# Reading a minibinder's interface with a recombinase, swap by swap

The starting design was an 82-residue minibinder with three helices, set against a tyrosine-type recombinase/integrase from Pseudomonadota. Every structure and binding outcome here was computed from a model of the interface, with nothing measured.

Target sequence, possibly a single domain: MTGGTGAAYLCERNAVDFSPVKGAKRPKVDSHESKTPALGDHQARALLDAPDPTTLKGQRDRAMLAVLLYHGLRREELCLLKVRDIHDRRGVPHLRVHGKGGRTRYVPLHPASAERLHTYMEAAGHAITPDAALFQQIRKTGNAITADGVYKCVLAYAAQARISVEGFGVHSLRATAATNALDHEADIAKVQEWLGHANIATTRIYDRRRSRPEDSPTFKVAY

Starting binder: GKMTEEEKEELIEEMKKEHRKEMKDGVKKYGLNKLPEDLKTYVAYFTLSKFILFLWEKGIDVELTLEEEDEIMDVMLEVLNQ

This is the structural model for those sequences.
Amino acid sequence: MTGGTGAAYLCERNAVDFSPVKGAKRPKVDSHESKTPALGDHQARALLDAPDPTTLKGQRDRAMLAVLLYHGLRREELCLLKVRDIHDRRGVPHLRVHGKGGRTRYVPLHPASAERLHTYMEAAGHAITPDAALFQQIRKTGNAITADGVYKCVLAYAAQARISVEGFGVHSLRATAATNALDHEADIAKVQEWLGHANIATTRIYDRRRSRPEDSPTFKVAY
Amino acid sequence: GKMTEEEKEELIEEMKKEHRKEMKDGVKKYGLNKLPEDLKTYVAYFTLSKFILFLWEKGIDVELTLEEEDEIMDVMLEVLNQ
Repeated sequence: MTGGTGAAYLCERNAVDFSPVKGAKRPKVDSHESKTPALGDHQARALLDAPDPTTLKGQRDRAMLAVLLYHGLRREELCLLKVRDIHDRRGVPHLRVHGKGGRTRYVPLHPASAERLHTYMEAAGHAITPDAALFQQIRKTGNAITADGVYKCVLAYAAQARISVEGFGVHSLRATAATNALDHEADIAKVQEWLGHANIATTRIYDRRRSRPEDSPTFKVAY
Repeated sequence: GKMTEEEKEELIEEMKKEHRKEMKDGVKKYGLNKLPEDLKTYVAYFTLSKFILFLWEKGIDVELTLEEEDEIMDVMLEVLNQ
């Protein structure tokens, strides 16, 4: 492992809210599930640190929690991940996620997720097996963790950290706080400050396209 | 809904324009041009990914090819590497 200095550098960073839109009015699909817990910074850190970093199970679970919290995967999506779904684009690892409706999305891995996944995969020994399930059962090596297994692990760690995650079984779990880590490197601090302001282009593009239907009828709901 | 190829081409050009502007603002306000290369690349990918996920949340079905992503990435990295 001769990983790039920058990637290792980022892996010591705190949670970042990866939700693309906060505060925007969402379509009401499952109104009761819209109250799925959004963990504050302290709660997210407590949950992320709950698993034992010295055991294989703990290393797996630390990586699992990071992926759930930083990237907002559903537990079913997480269970389908394979080693080959982690792949490099321009030196930044990405996670290929097969989501609802058959859509595939590529999500750049938060540095903490990348580090934790690396630690787990090295310990588990399946990093060189592309078709292997990424998150495996501890007792049945090779078998993917089940969605129920993920749910039970999260509940146990949440109870340990005294956090309510009611509704996780239906929706994603996510951290809502902006990055607030104490950085010992100026470069990481700049990235974290910028991440708190990222969305300006999203707002401009979306608002413009909705107001000019001849330019993009798709942004108008015209059924 | 699904976009036509012409609508997608126009969206990509607008993304290039607005993401370039956002990177210029990031250079001015946060010094993003001083970051190591892997951090610049992460910032650019985060910006792109966040917009696509936002559109999907709004029910707008957009899928970019790797070449189309690279076009947008190149614009942002050009700014960050000045």

The binder's first helix lay along the target's helical region around Trp194, Ile205 and Arg208. Its second helix spanned that region and a neighboring strand surface carrying Val92 and Pro108. The third brought acidic side chains to the target's Arg89 and Arg90. Each mutant was built on the best design so far, called the template, and compared with it.

## 1. Phenylalanine 46 to alanine

Swapping phenylalanine 46 to alanine probably left the binder holding the target more tightly, according to the prediction. Phe46, on the second helix, had rested against the target's Trp194 and Leu195, while alanine kept only Leu195. The binder shifted, and its Thr47 gained a hydrogen bond to Trp194, suggesting that the ring had obstructed a better fit. This mutant became the template.

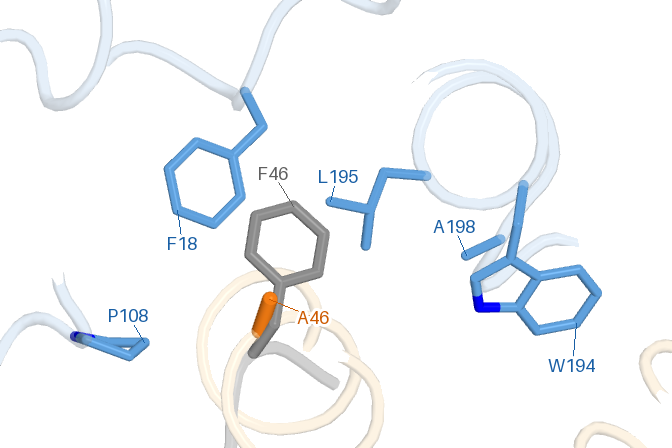
Phenylalanine 46 (gray) to alanine (orange), with target residues in blue, including Trp194 and Leu195. Only one of the repeated predictions is pictured each time, with dashes for its possible hydrogen bonds; a bond that most other predictions lack is treated as absent in the text.

## 2. Tryptophan 56 to phenylalanine

Carrying tryptophan 56 to phenylalanine, the binder was predicted to bind much like the template. The second-helix tryptophan had lain against the target's Arg103 and Arg105, and the smaller ring reached only Arg103. Aromatic faces pair well with arginine, and the remaining contact may have been enough. The template kept Trp56.

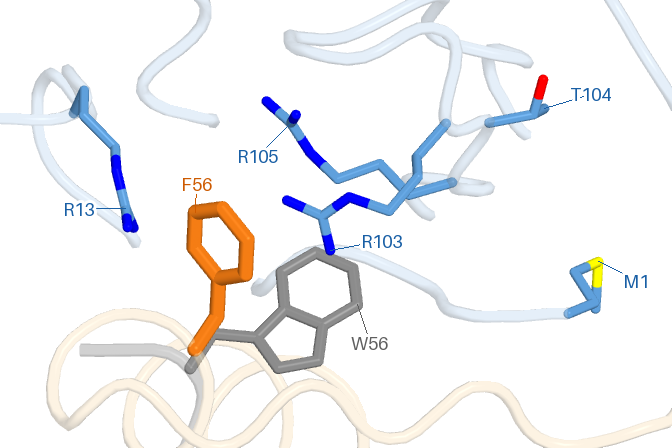
Tryptophan 56 to phenylalanine, beside the target's Arg103, Thr104 and Arg105.

## 3. Glutamate 18 to tyrosine

With glutamate 18 to tyrosine, predicted binding went up. The first-helix glutamate had touched the target's Thr202 and Ile205 and formed a salt bridge with Arg208. In a shifted pose, tyrosine instead met the target's own residue 18, a phenylalanine. Ring packing may have outweighed the lost charge pairing, along with contacts shed by the binder's Glu14 and His19. Tyr18 was carried forward.

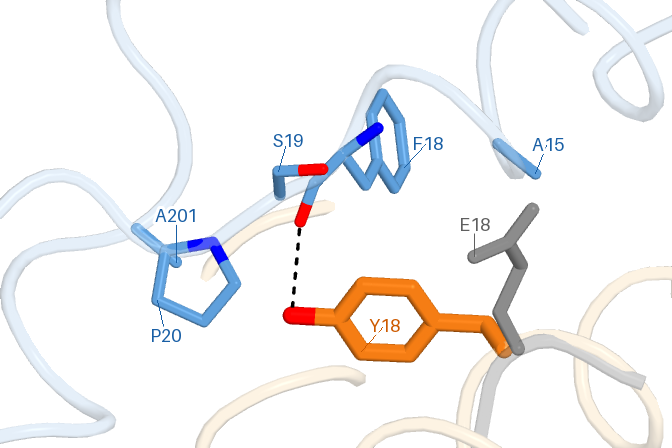
Glutamate 18 to tyrosine near the target's Phe18 and Ala201, with the old binder laid onto the new pose.

## 4. Tyrosine 42 to phenylalanine

Changing tyrosine 42 to phenylalanine weakened modeled binding. This second-helix ring sat among the target's Val92, Pro108, Leu109, His110 and Val191. Phenylalanine kept those neighbors and traded Leu195 for Pro111 as the pose moved. The hydroxyl seemed to matter, although the contacts did not show why. Tyr42 stayed.

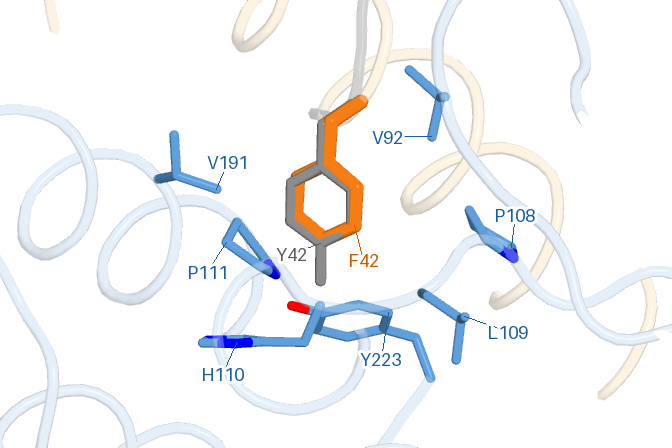
Tyrosine 42 to phenylalanine, among target residues including Val92, Pro108, His110 and Val191.

## 5. Phenylalanine 51 to alanine

Swapping phenylalanine 51 to alanine likely tightened binding, as modeled. The second-helix ring had leaned on the target's Phe18, whereas alanine only grazed Thr202. Removing that bulk apparently let the first helix settle: the binder's Leu11 and Met15 met the target's Arg209 and Ile205, respectively, and its Glu14 regained a salt bridge to Arg209. Although the binder's Tyr45 and Met73 lost some packing, this became the template.

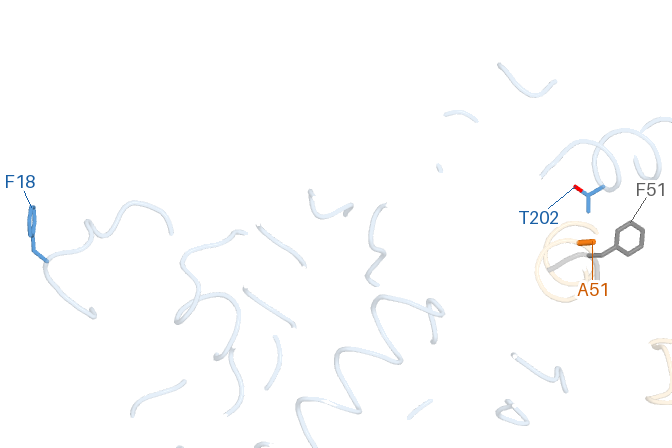
Phenylalanine 51 to alanine, with the target's Phe18 and Thr202.

## 6. Leucine 32 to glycine

Carrying leucine 32 to glycine, the binder was expected to bind far worse than the template. Leu32, in the loop after the first helix, had nestled against the target's Trp194, which glycine scarcely reached. The swap probably both uncovered a hydrophobic surface and loosened the loop. The pose also moved, undoing the first-helix contacts just gained. Leucine was retained.

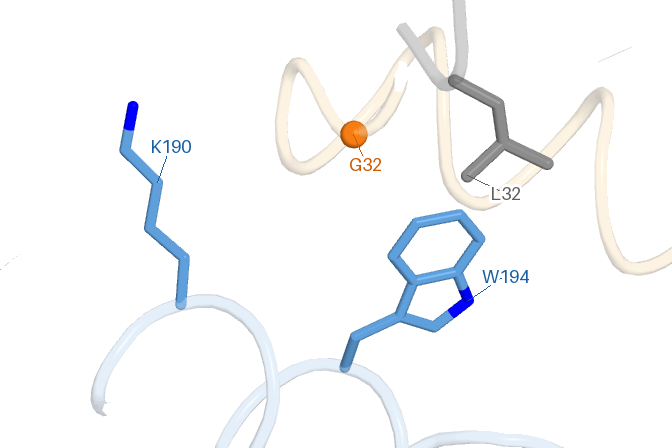
Leucine 32 to glycine, beside the target's Lys190 and Trp194.

## 7. Isoleucine 60 to glutamine

With isoleucine 60 to glutamine, computed binding went down. From the loop after the second helix, Ile60 had packed against the target's Tyr206 and Arg209. Glutamine merely brushed Arg103 in an altered pose, and the same first-helix contacts disappeared. A polar amide was presumably a poorer partner for the target's aromatic ring than a branched hydrocarbon. The swap was dropped.

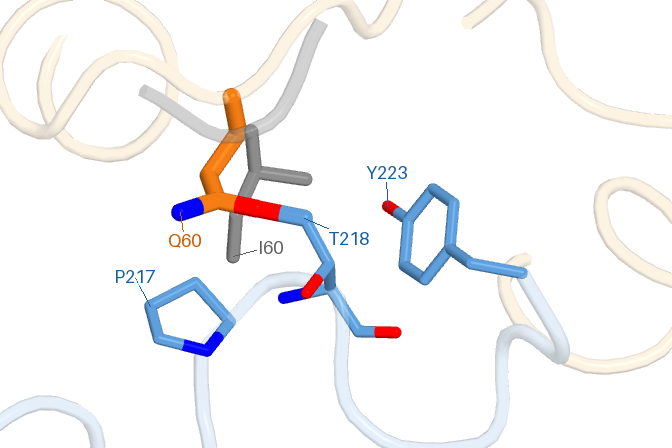
Isoleucine 60 to glutamine near the target's Pro217, Thr218 and Tyr223, with the old binder overlaid on the new pose.

## 8. Phenylalanine 54 to aspartate

Changing phenylalanine 54 to aspartate left predicted binding essentially unchanged. The second-helix ring had contacted the target's Thr202 and Tyr206, while aspartate hardly reached Asn199. The contacts did not explain this tolerance. The binder's Leu11, Glu14 and Met15 lost the same contacts as in mutants 6 and 7, suggesting that those losses alone had not caused the earlier setbacks. The template kept Phe54.

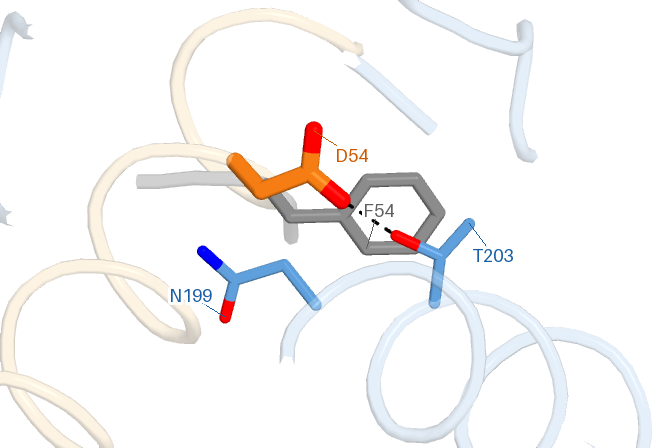
Phenylalanine 54 to aspartate near the target's Asn199 and Thr203, with the old binder superimposed on the new pose.

## 9. Leucine 55 to methionine and methionine 73 to valine

Together, leucine 55 to methionine and methionine 73 to valine probably gave a tighter grip, by the model's estimate. On the second helix, Leu55 had touched the target's Ile205 and Tyr206, and methionine kept only Ile205. On the third, position 73 skimmed the target's Arg90 both before and after. The binder moved without an obvious gain in contacts, so the cause was unclear and neither swap could take the credit alone. Both entered the template.

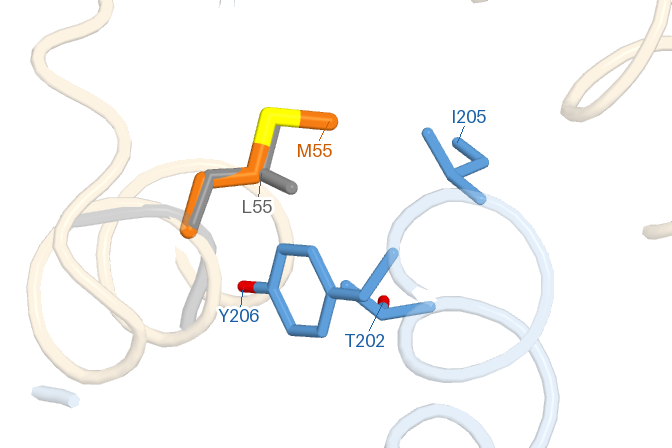
Leucine 55 to methionine by the target's Thr202, Ile205 and Tyr206, with the old binder laid onto the new pose.

## 10. Leucine 66 to alanine

Carrying leucine 66 to alanine, the binder bound worse than the template in the prediction. Leu66, on the third helix, had fitted against the target's His87, Arg89 and Tyr106, with a backbone hydrogen bond to Arg89. Alanine preserved that bond but lost the packing, which suggested that the side chain's reach mattered. The template was unchanged.

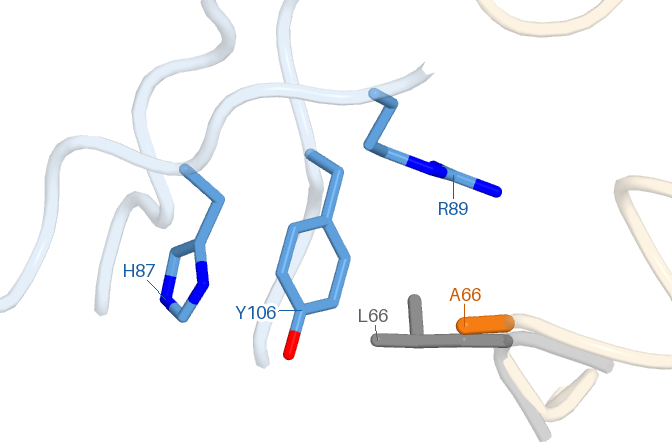
Leucine 66 to alanine, facing the target's His87, Arg89 and Tyr106.

## 11. Glutamate 22 to asparagine

With glutamate 22 to asparagine, modeled binding stayed put. The shorter first-helix side chain remained against the target's Trp194 but let go of Ala201. As the pose adjusted, the binder's Glu14 met the target's Arg208, and its Tyr18 packed against the target's Ile200 and hydrogen-bonded to that residue's backbone. Gains and losses may have balanced, and the swap was not kept.

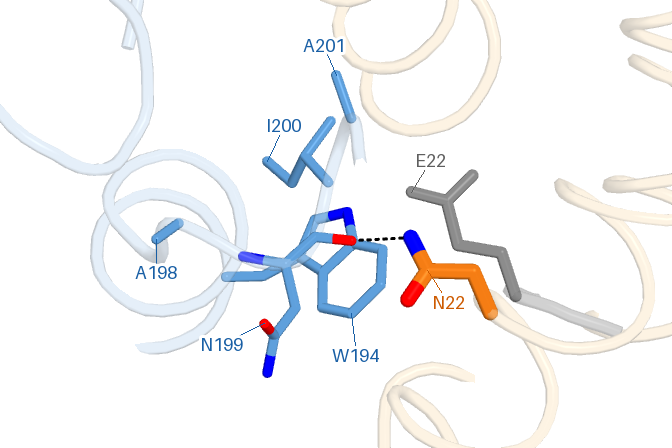
Glutamate 22 to asparagine, near the target's Trp194, Ile200 and Ala201.

## 12. Leucine 66 to valine

Changing leucine 66 to valine weakened predicted binding. Valine made only glancing contact with the target's Arg89, losing leucine's packing on His87 and Tyr106 as well as the backbone hydrogen bond. Being hydrophobic was apparently not enough, perhaps because valine is shorter and branches close to the backbone, which suits a helix less well. Leu66 remained.

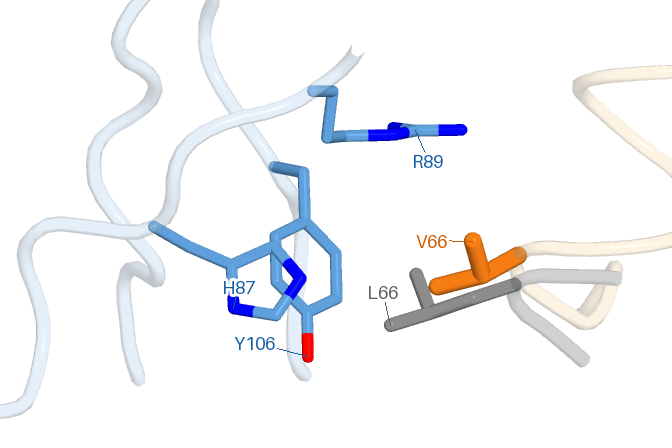
Leucine 66 to valine, with the target's His87, Arg89 and Tyr106.

## 13. Leucine 66 to glutamate

Swapping leucine 66 to glutamate probably left the binder holding on far less tightly, as computed. Glutamate still touched the target's His87 and Arg89, kept the backbone bond and even added a hydrogen bond to His87, but it lost Tyr106. The new bond may not have repaid the lost packing and the cost of drawing a charge partly out of water. The template again kept leucine.

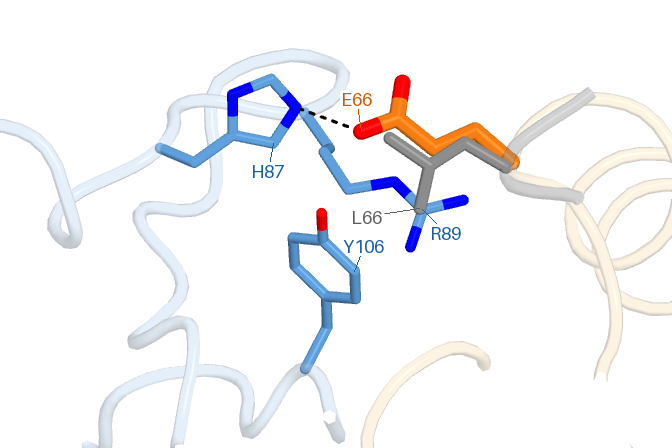
Leucine 66 to glutamate, beside the target's His87, Arg89 and Tyr106.

## 14. Methionine 23 to isoleucine

Carrying methionine 23 to isoleucine, the binder was expected to bind about as well as the template. Either side chain rested on the target's Trp194 from the first helix, and a shift brought the binder's Leu39 against the target's Val191. This spot seemed to accept either hydrophobic shape. Met23 stayed in place.

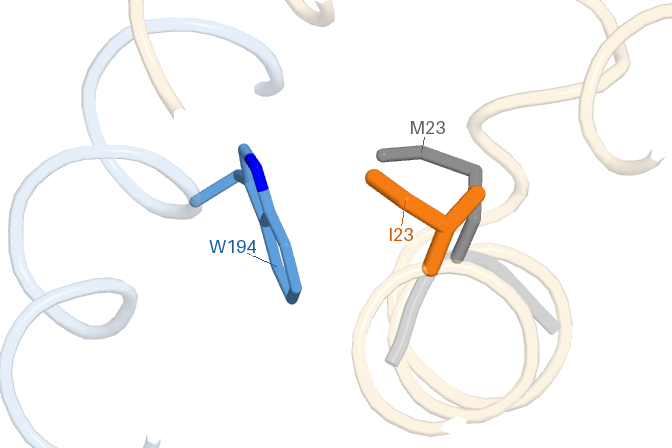
Methionine 23 to isoleucine, next to the target's Trp194.

## 15. Glutamate 57 to isoleucine

With glutamate 57 to isoleucine, predicted binding fell sharply. Glu57, on the second helix, had no consistent partner on the target, and isoleucine only just reached the target's Val29 in a changed pose. Direct contacts did not account for so large a drop, though losing an exposed charge might have altered how the binder oriented itself. Glutamate was retained.

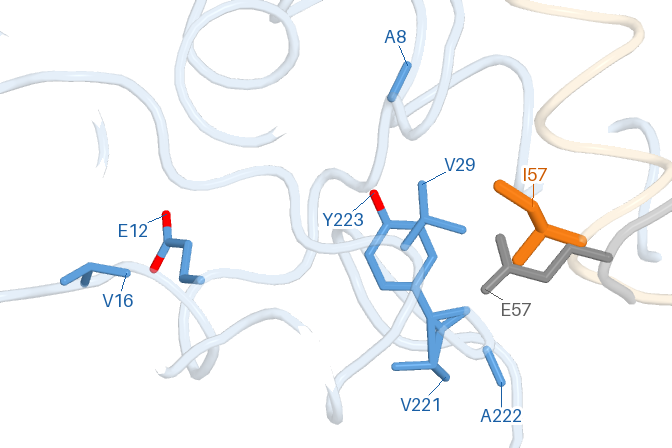
Glutamate 57 to isoleucine, with target residues including Glu12, Val16, Val29 and Tyr223.

## 16. Tyrosine 42 to histidine and glutamate 69 to aspartate

Combining tyrosine 42 to histidine with glutamate 69 to aspartate greatly weakened modeled binding. Histidine stayed against the target's Val92 and Pro108 and gained packing and a hydrogen bond with Tyr223, but lost Leu109, His110, Pro111 and Val191. The binder's Ser49 also slipped off Pro108. On the third helix, aspartate preserved the salt bridge to the target's Arg89. The smaller, more polar ring was a plausible cause, but neither swap was tested alone. Neither was kept.

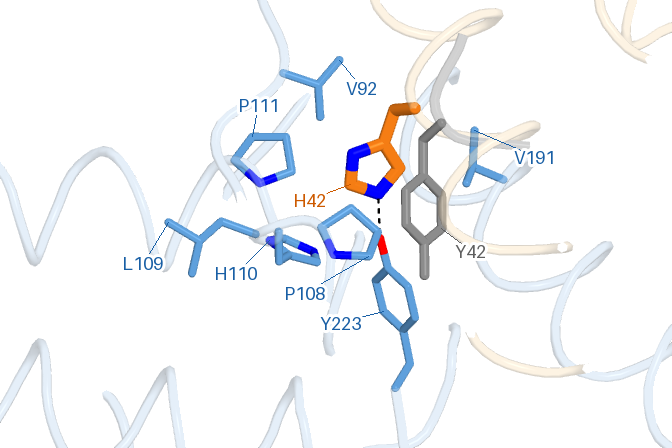
Tyrosine 42 to histidine, among target residues including Val92, Pro108, Val191 and Tyr223.

## The resulting design

The best design was mutant 9, predicted to bind far better than the start, with a confidently modeled interface. It carried phenylalanine 46 to alanine, glutamate 18 to tyrosine, phenylalanine 51 to alanine, leucine 55 to methionine and methionine 73 to valine.

Final binder: GKMTEEEKEELIEEMKKYHRKEMKDGVKKYGLNKLPEDLKTYVAYATLSKAILFMWEKGIDVELTLEEEDEIVDVMLEVLNQ

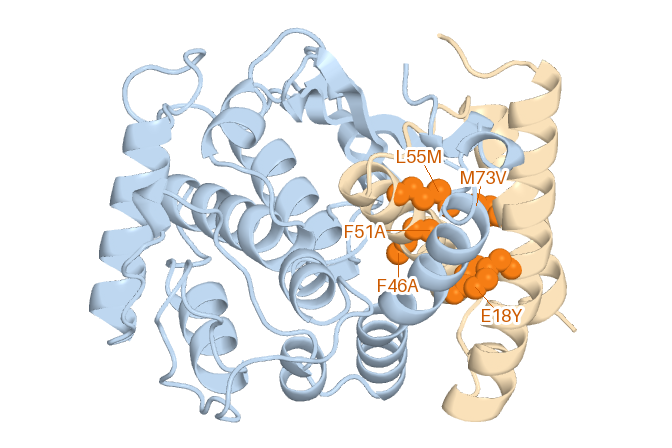
The whole final complex, with the target in pale blue, the binder in pale orange and side chains that differ from the start as orange spheres.

## What this target wants from a binder

The predictions favored well-fitted, largely hydrophobic anchors. Binder position 42 did best as tyrosine, lodged between the target's Val92, Pro108 and Val191. Position 66 preferred leucine against the target's His87, Arg89 and Tyr106. In the binder's loops, Leu32 covered the target's Trp194 and Ile60 met its Tyr206. Tyrosine was favored over glutamate at binder position 18, where it ended up against the target's Ile205 and hydrogen-bonded to the backbone of Ala201 and Thr202.

Between the anchors, the models favored small side chains, with alanine beating phenylalanine at binder positions 46 and 51. Met55 and Val73 were supported only as a pair. The binder's acidic residues at 69, 70 and 74 paired with the target's Arg89 and Arg90, though their charge was never removed to test its worth. Binder positions 22, 23, 54 and 56 tolerated the swaps tried.

The predictions argued against shortening or charging the binder's Leu66, replacing its Tyr42, stripping its loops of hydrophobic side chains, or trading its Glu57 for isoleucine. An added hydrogen bond did not rescue a mutant that had lost packing at one of these anchors.